# Antibody Fv variants against a bacterial four-helix bundle protein

The target is a bacterial four-helix bundle protein: MDDLRGRTKRLALNVIRFVGQLPGSMEGRIIGRQVLRSATSVGAHYRECRHSRSRAEFRSKLGLALQELEETLYWLELLKESKVSAGPGLEALMNECDELIAILIACIKTTKQSGKA

The starting Fv, with heavy (HC) and light (LC) chains each numbered sequentially: VH: QVQLQQSGPRLVRPSQTLSLTCAISGDSITKAGSRLSWIRQSPSRGLEWLGRTYLSKKWLNDYAVSVKSRITVNPDTSRNQFTLQLNSVTPEDTALYYCARAGYDYDTGYGELIFYWGQGTLVTVSS VL: QSALTQPASVSGSPGQSITISCTGTSSDIGRYSHVNWYQQHPDKAPKVLLYEVSKRPSGVSSRFSGSKSGNTASLTISGLQAEDQADYHCSSYAINTVEVFGGGTKLTVL

Co-folded model of the target and the binder:
């Protein structure tokens, strides 16, 4: 696995491509807009956390990236379960969100363990 | 290079269980986005998707309605293979059976869908 | 009976263009943009030619193109060649199942 910076950017790019394939129905457009916003914000928050001046600030900024990941997964679940979308592309995005969520949770725990100043 | 190699008996008697194995080399069955499927082909019905297994947080299955009461698809990660079990077979289950691995190539950045098929196994159900 | 309808056979001469249709319903082709096309030579496993209606995998000739309108998808083969003689299958995702197939089309190159 490369770094999280590249991986979160790749998620955003793949969601951009995915949203372009959603149906033009109201639910496709509305949910598509939501997942596009949340997925592209993950990497943005991750990049900001690298400029943190404390471990507490780092955890807080990383938590924002985690929140956007969880929201992204939720929108993808809605698309699948409502049958607005289907296919291996959607399923791969959901799996990547799951993996990244687990990684970010571990990173947050590690920051707590290394100290609390 | 990814390859799918099928194995299993080619003659099964009615009411017995048809069991086939698909071994994958060159890549892991746990690779993200992988879908491990069984498809069969007969002159009367053409290609027919039977079912799949895939890893999300846990191994999940989807089965075709026509066979879902009789079918099981199981992964074996230690041997990098997956199996088909089709119970209570009849002569109508006679077909050429294929395993397939379809995957979304997430890492290329283009999202290319990649397909690999096994060589096929002709299974005859006859008494 | 297959869930998607394809003509049983189509023929063409070298250099011509031919089109193979694949017709479904609003619950499959009409709902999703996940139509695949497969080429199958005798005694061989199928090989994917197109996915997501019109996308070509690496190594597939640009002579193969795909489209859909409403509930019908189309595979077009331009510049027909002798090696294109094969069976052609379509598939689509459907609302209550993962995948359904057409009955197949035998292409004869005259």
């Amino acid at each position: 696995m490369d770094d999280l910076r590249g991986r979160t950017k790749r998620l955003a790019l793949n969601v951009i491509r995915f949203v372009g394939q959603l149906p033009g129905s109201m639910e496709g457009r509305i949910i598509g807009r939501q997942v596009l916003r949340s997925a592209t914000s993950v990497g943005a928050h991750y990049r900001e956390c690298r400029h943190s001046r404390s471990r507490a600030e780092f955890r807080s900024k990383l938590g924002l990236a985690l929140q956007e990941l969880e929201e992204t997964l939720y929108w993808l679940e809605l698309l699948k379960e409502s049958k607005v979308s289907a296919g291996p592309g959607l399923e791969a995005l959901m799996n990547e969100c799951d993996e990244l969520i687990a990684i970010l949770i571990a990173c947050i725990k590690t920051t707590k363990q290394s100290g609390k100043a | 290079q990814v390859q799918l190699q099928q194995s299993g008996p080619r003659l099964v008697r009615p009411s017995q269980t048809l069991s086939l194995t698909c071994a994958i080399s060159g890549d892991s069955i746990t690779k993200a986005g992988s879908r491990l499927s069984w498809i069969r082909q007969s002159p009367s019905r053409g290609l027919e998707w039977l079912g799949r297994t895939y890893l999300s947080k846990k191994w999940l299955n989807d089965y075709a309605v026509s066979v879902k009461s009789r079918i099981t698809v199981n992964p074996d990660t230690s041997r990098n293979q997956f199996t088909l079990q089709l119970n209570s077979v009849t002569p109508e289950d006679t077909a050429l059976y294929y395993c397939a691995r379809a995957g979304y190539d997430y890492d290329t950045g283009y999202g290319e869908l990649i397909f690999y098929w096994g060589q096929g196994t002709l299974v005859t159900v006859s008494s | 009976q297959s869930a998607l309808t394809q003509p049983a056979s189509v023929s063409g001469s070298p250099g011509q263009s031919i089109t193979i249709s694949c017709t479904g319903t609003s619950s499959d082709i009409g709902r999703y943009s996940h139509v695949n096309w497969y080429q199958q030579h005798p005694d061989k496993a199928p090989k994917v030619l197109l996915y997501e209606v019109s996308k070509r995998p690496s190594g597939v000739s640009s002579r193969f193109s795909g489209s859909k309108s409403g509930n019908t998808a189309s595979l077009t083969i331009s510049g027909l060649q002798a090696e294109d003689q094969a069976d052609y299958h379509c598939s689509s995702y459907a609302i209550n199942t993962v995948e359904v197939f057409g009955g197949g089309t035998k292409l004869t190159v005259l």

All structures and outcomes here are computed from models of the binding interface rather than measured.

## HC CDR3 and neighbouring loops

The first mutant is HC Y104→L, replacing a tyrosine that rests on target G89 and A92. With this mutation, the complex is predicted to form less readily. The leucine cannot be placed reliably, but it may cover this patch of small residues less well than a flat ring.

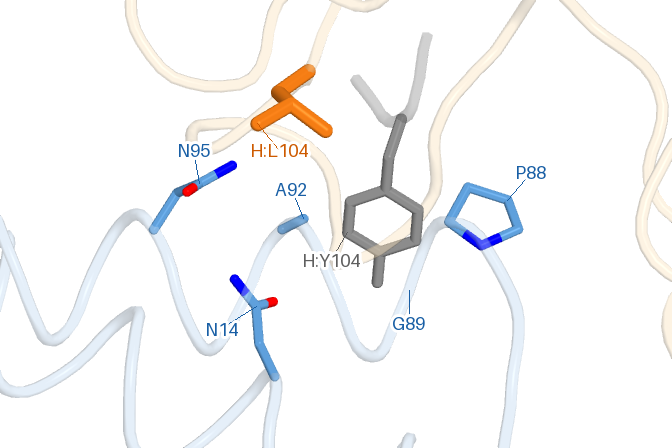
HC Y104→L near target P88, G89 and A92, with the old side chain gray, the new one orange and target residues blue. Here and below, any dashes link polar atoms that lie close in one sampled model; the text counts only contacts that most of the models share.

Next is HC Y106→L + LC H34→F. The tyrosine lies against target R10, N14, L93 and E96; the histidine touches target G87 and hydrogen-bonds to the A86 backbone. According to the prediction, the Fv holds the target about as well, so the baseline stays. The leucine contacts target N14, A92 and E96, adding a backbone hydrogen bond to N14, while the phenylalanine covers A86 and G87 without the histidine's bond. Gains and losses may cancel.

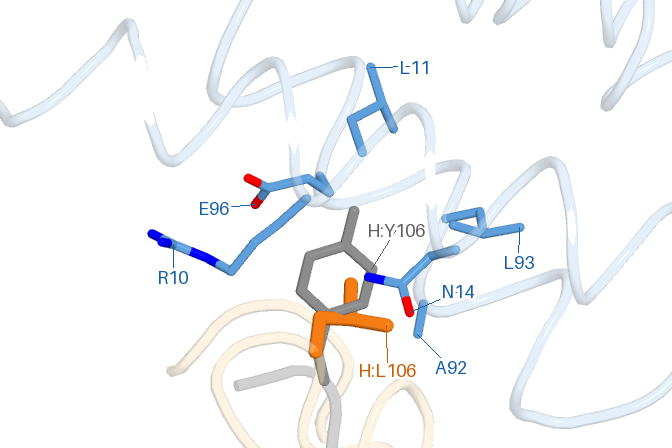
HC Y106→L among target R10, N14, A92, L93 and E96.

HC R35→K + HC L55→I changes an arginine salt-bridged to target E91 and a leucine grazing target N95. When you put both in, predicted affinity falls. Neither new side chain has a dependable position, so the cause remains unclear.

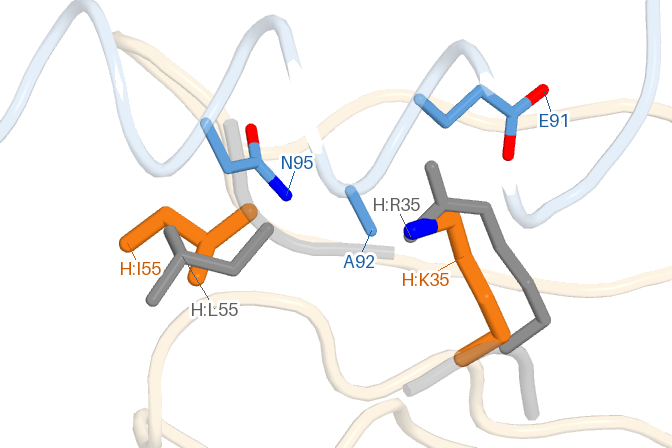
HC R35→K + HC L55→I beside target E91, A92 and N95.

HC Y110→R replaces a tyrosine that only brushes target R17. In this model, the Fv appears to bind better, and the mutant becomes the baseline. The arginine makes no persistent contact with the target, so direct interactions do not explain the gain.

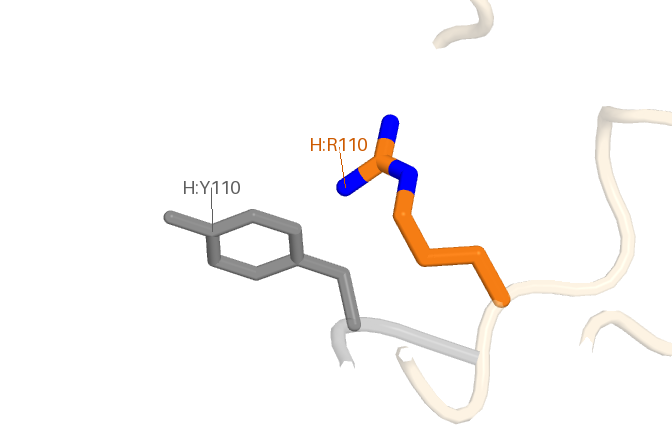
HC Y110→R, with the old binder overlaid on the new pose and no target residue near enough to draw.

## LC CDR3 and CDR1

LC Y93→F removes the hydroxyl from a ring lying against target G87 and P88. The prediction is a worse binder. Phenylalanine keeps both contacts and adds target A86, so the hydroxyl seems to contribute something the contacts do not reveal.

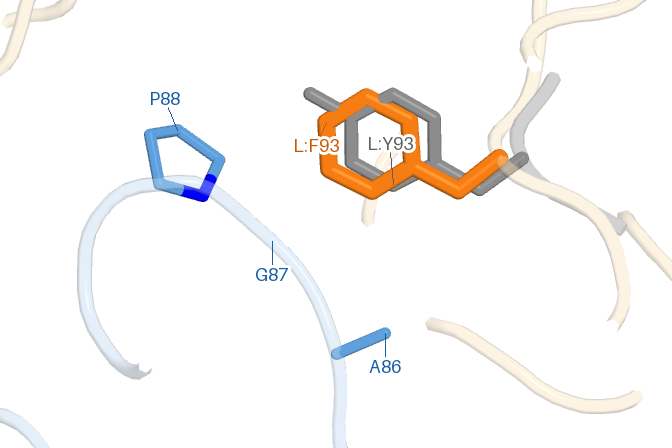
LC Y93→F against target A86, G87 and P88.

LC S33→N changes a serine with no lasting target contact. The resulting complex is expected to form less readily. The asparagine hydrogen-bonds to the target Q21 backbone, but HC Y104 leaves target A92 and LC I95 loses its backbone hydrogen bond to target K83. The new bond may come at the cost of fit elsewhere.

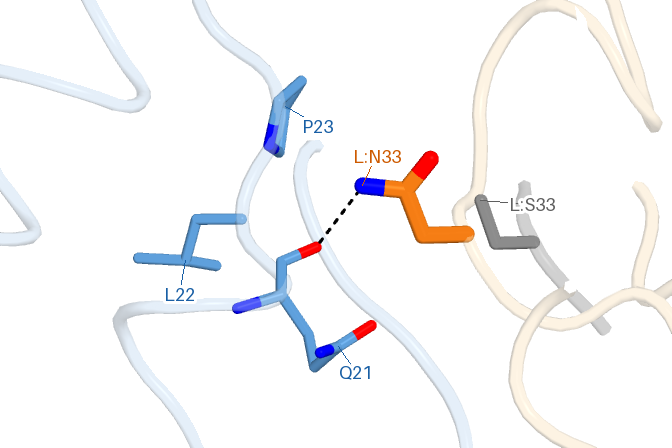
LC S33→N beside target Q21, L22 and P23.

## HC position 104

HC Y104→S removes the ring, which in the current baseline covers target P88, G89 and A92. The prediction makes this Fv far worse at holding the target. The serine's position is uncertain, but it is probably too small to replace that packing.

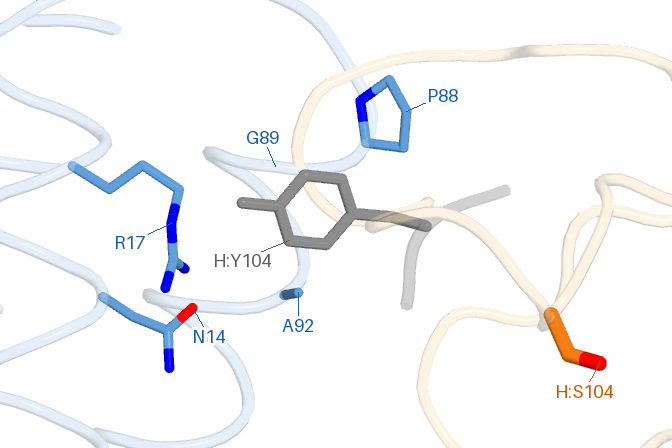
HC Y104→S overlaid on the baseline pose, near target P88, G89 and A92.

HC Y104→R exchanges the same ring, over the same three residues, for a long, charged chain. Put this in and computed affinity drops steeply, again without a reliable placement. Together with leucine and serine, this suggests that the site favors a broad aromatic face over mere hydrophobicity, polarity or length.

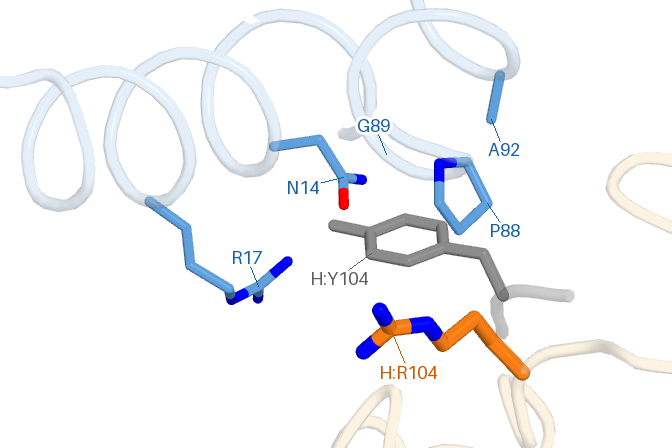
HC Y104→R overlaid on the baseline pose, near target R17, P88, G89 and A92.

## The LC rim

LC S33→N + LC T97→D changes two residues, neither in steady contact with the target. In this model the pair improves binding, and both mutations join the baseline. The asparagine again bonds to the target Q21 backbone, and LC I95 again loses its bond to target K83. The aspartate only skims K83, while HC Y104 gains packing against target N14. Since the asparagine alone is unfavorable on the same background, the aspartate makes the difference here, perhaps through attraction to the nearby lysine.

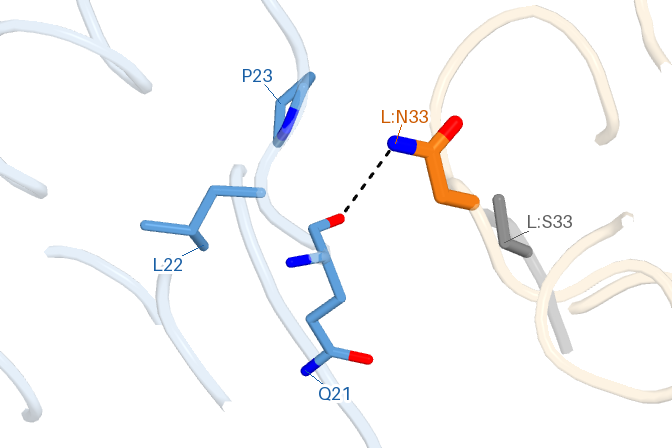
LC S33→N in the double mutant, beside target Q21, L22 and P23.

## HC loops along the target helices

HC Y106→W enlarges a residue that contacts target R10, N14 and E96 and hydrogen-bonds to N14 and the L11 backbone. The computed result is a weaker binder. Tryptophan keeps the backbone bond to target N14 and adds packing against L11, A92 and L93, but loses the L11 hydrogen bond, and HC A32 leaves target N95. The extra surface apparently does not repay those losses.

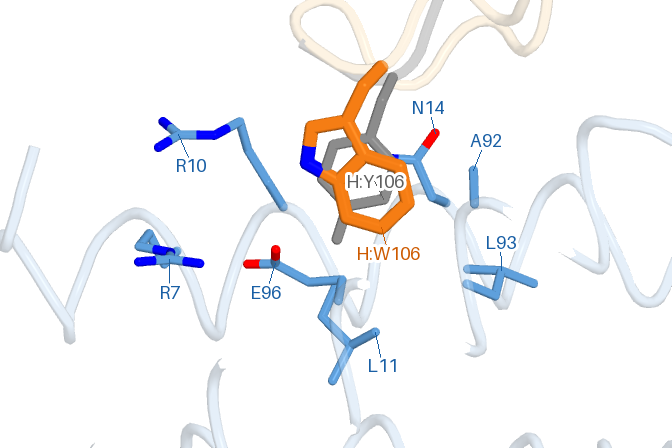
HC Y106→W among target R10, L11, N14, A92, L93 and E96.

In HC G33→M + HC D107→E, the glycine lightly touches target P88, E91 and A92, and the aspartate's backbone hydrogen-bonds to target R10. With both mutations, the complex is predicted to form far less readily. Methionine rests on target A92, but glutamate loses the R10 bond. HC Y106 also loses its bond to target L11, although the HC R110 backbone gains one to target R17. Either crowding at the former glycine or a shifted CDR3 could be responsible.

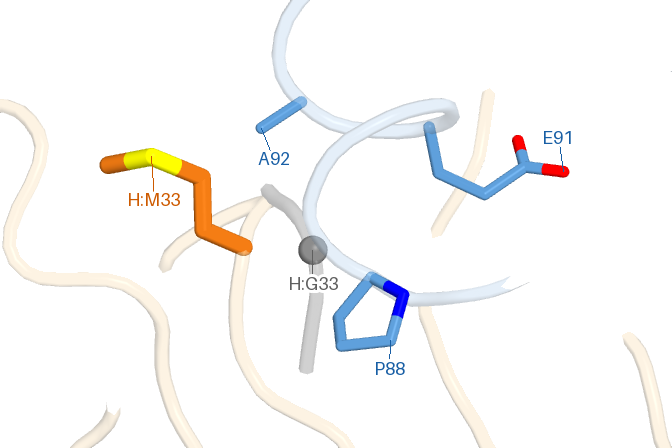
HC G33→M facing target P88, E91 and A92.

HC R35→A truncates an arginine that now lies against target G87 and P88, without its original salt bridge to E91. According to the prediction, the Fv holds the target better, and this becomes the baseline. Alanine still touches target P88, HC R52 and Y54 join it there, and HC Y106 reaches target G89. In exchange, HC Y104 loses its contacts with target N14, and HC A32 leaves target N95. A small side chain may let its neighbours close around the proline, room that the earlier lysine would hardly provide.

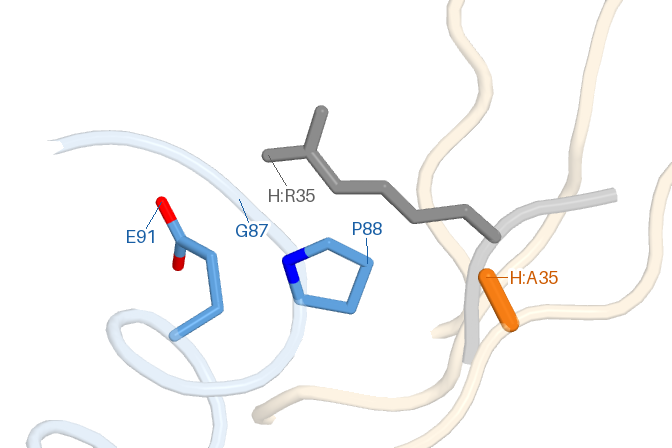
HC R35→A beside target G87, P88 and E91.

## Around target Q21 and the K83–G87 loop

HC T108→Y + LC E52→D changes a threonine grazing target R10 and a glutamate that packs against and hydrogen-bonds to target Q21. When you introduce both, modelled affinity falls sharply. The tyrosine finds no stable partner, and the aspartate touches Q21 without bonding to it. HC Y106 also loses its bond to target N14 and its contact with G89. The shorter acid plausibly lacks the reach, though neither mutation is tested alone.

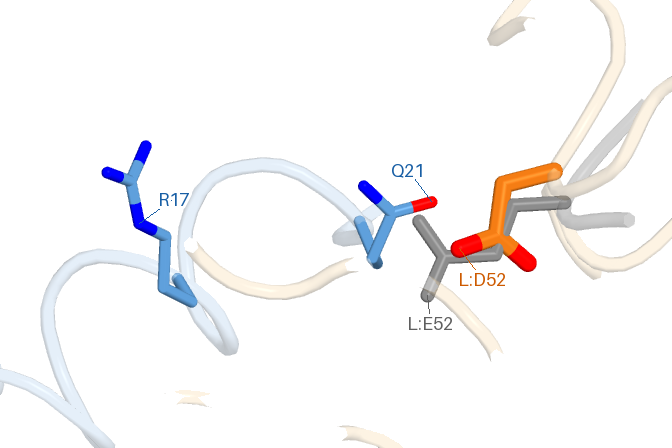
LC E52→D near target R17 and Q21.

LC D97→L replaces an aspartate that now just brushes target A86. In this model, the Fv appears much worse at binding. Leucine settles against target S85 and A86, and LC Y32 loses those same contacts. HC R52 also leaves target P88, while HC S56 picks up target E91. The leucine may displace a useful tyrosine, and removing the charge may add to the cost.

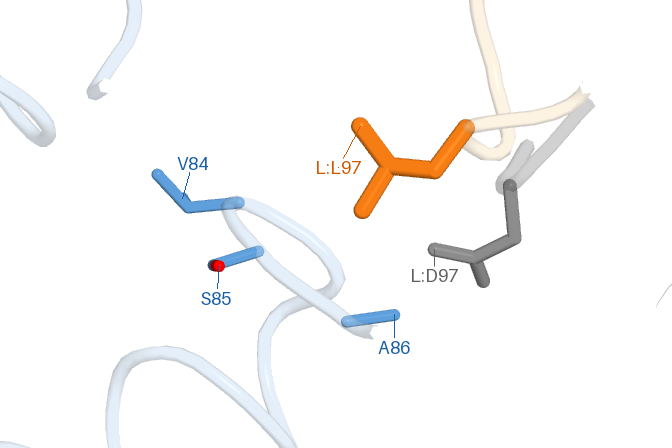
LC D97→L beside target V84, S85 and A86, with the old binder overlaid on the new pose.

## HC CDR1 and CDR2

HC G33→K + HC L60→D changes a glycine in faint contact with target P88, G89 and A92, and a leucine skimming target E91. The prediction is a far worse binder. Lysine touches target A92 and forms salt bridges with E96 and E99, while aspartate has no regular partner. Packing shifts elsewhere: HC Y104, LC Y93 and LC I95 gain contacts, but HC Y54, HC Y106 and LC H34 lose their packing against target P88, G89 and Q21, respectively. As with methionine, bulk at HC position 33 may disturb the fit, or target E91 may repel the aspartate.

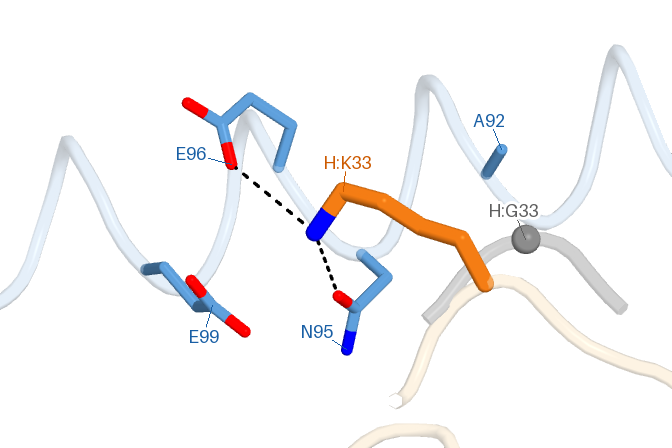
HC G33→K near target A92, E96 and E99, with the old binder overlaid on the new pose.

## The whole interface

The best-ranked variant carries HC R35→A + HC Y110→R + LC S33→N + LC T97→D. It is predicted to bind far better than the starting Fv, with a confidently modelled interface.

Its sequence: VH: QVQLQQSGPRLVRPSQTLSLTCAISGDSITKAGSALSWIRQSPSRGLEWLGRTYLSKKWLNDYAVSVKSRITVNPDTSRNQFTLQLNSVTPEDTALYYCARAGYDYDTGRGELIFYWGQGTLVTVSS VL: QSALTQPASVSGSPGQSITISCTGTSSDIGRYNHVNWYQQHPDKAPKVLLYEVSKRPSGVSSRFSGSKSGNTASLTISGLQAEDQADYHCSSYAINDVEVFGGGTKLTVL

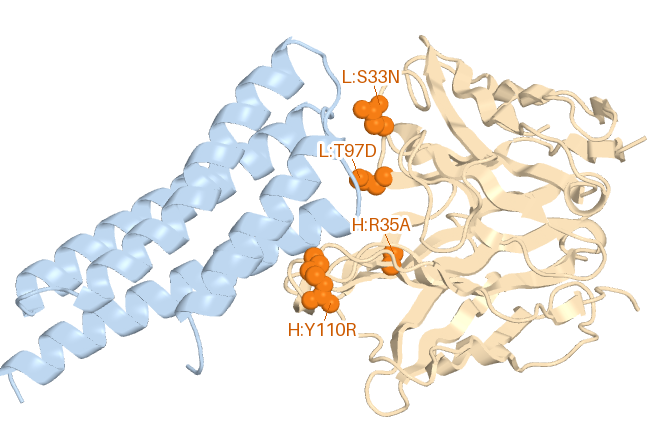
The final complex, with the target pale blue, the Fv pale orange and side chains that differ from the start as orange spheres.

The predictions favor a binder that fits closely around target P88, with a small residue at HC position 35 alongside HC R52 and Y54. Tyrosines supply much of the packing: LC Y32 and Y93 cover the target's V84–G87 stretch, and HC Y106 spans target N14, G89, A92 and L93. Polar contacts surround them. LC E52 and H34 hydrogen-bond to target Q21, LC R31 to the target K83 backbone, and the HC CDR3 backbone to target R10 and N14, while HC K57 pairs with target D98.

The models also prefer tyrosine at HC position 104, arginine at HC 110 and aspartate at LC 97, although none is a main contact in the final complex. They argue against tryptophan at HC 106, phenylalanine at LC 93 and leucine at LC 97. Less certainly, since the evidence comes from double mutants, they favor keeping glycine at HC 33 and glutamate at LC 52. Above all, they disfavor adding a contact where it unseats the neighbours that already fit this target.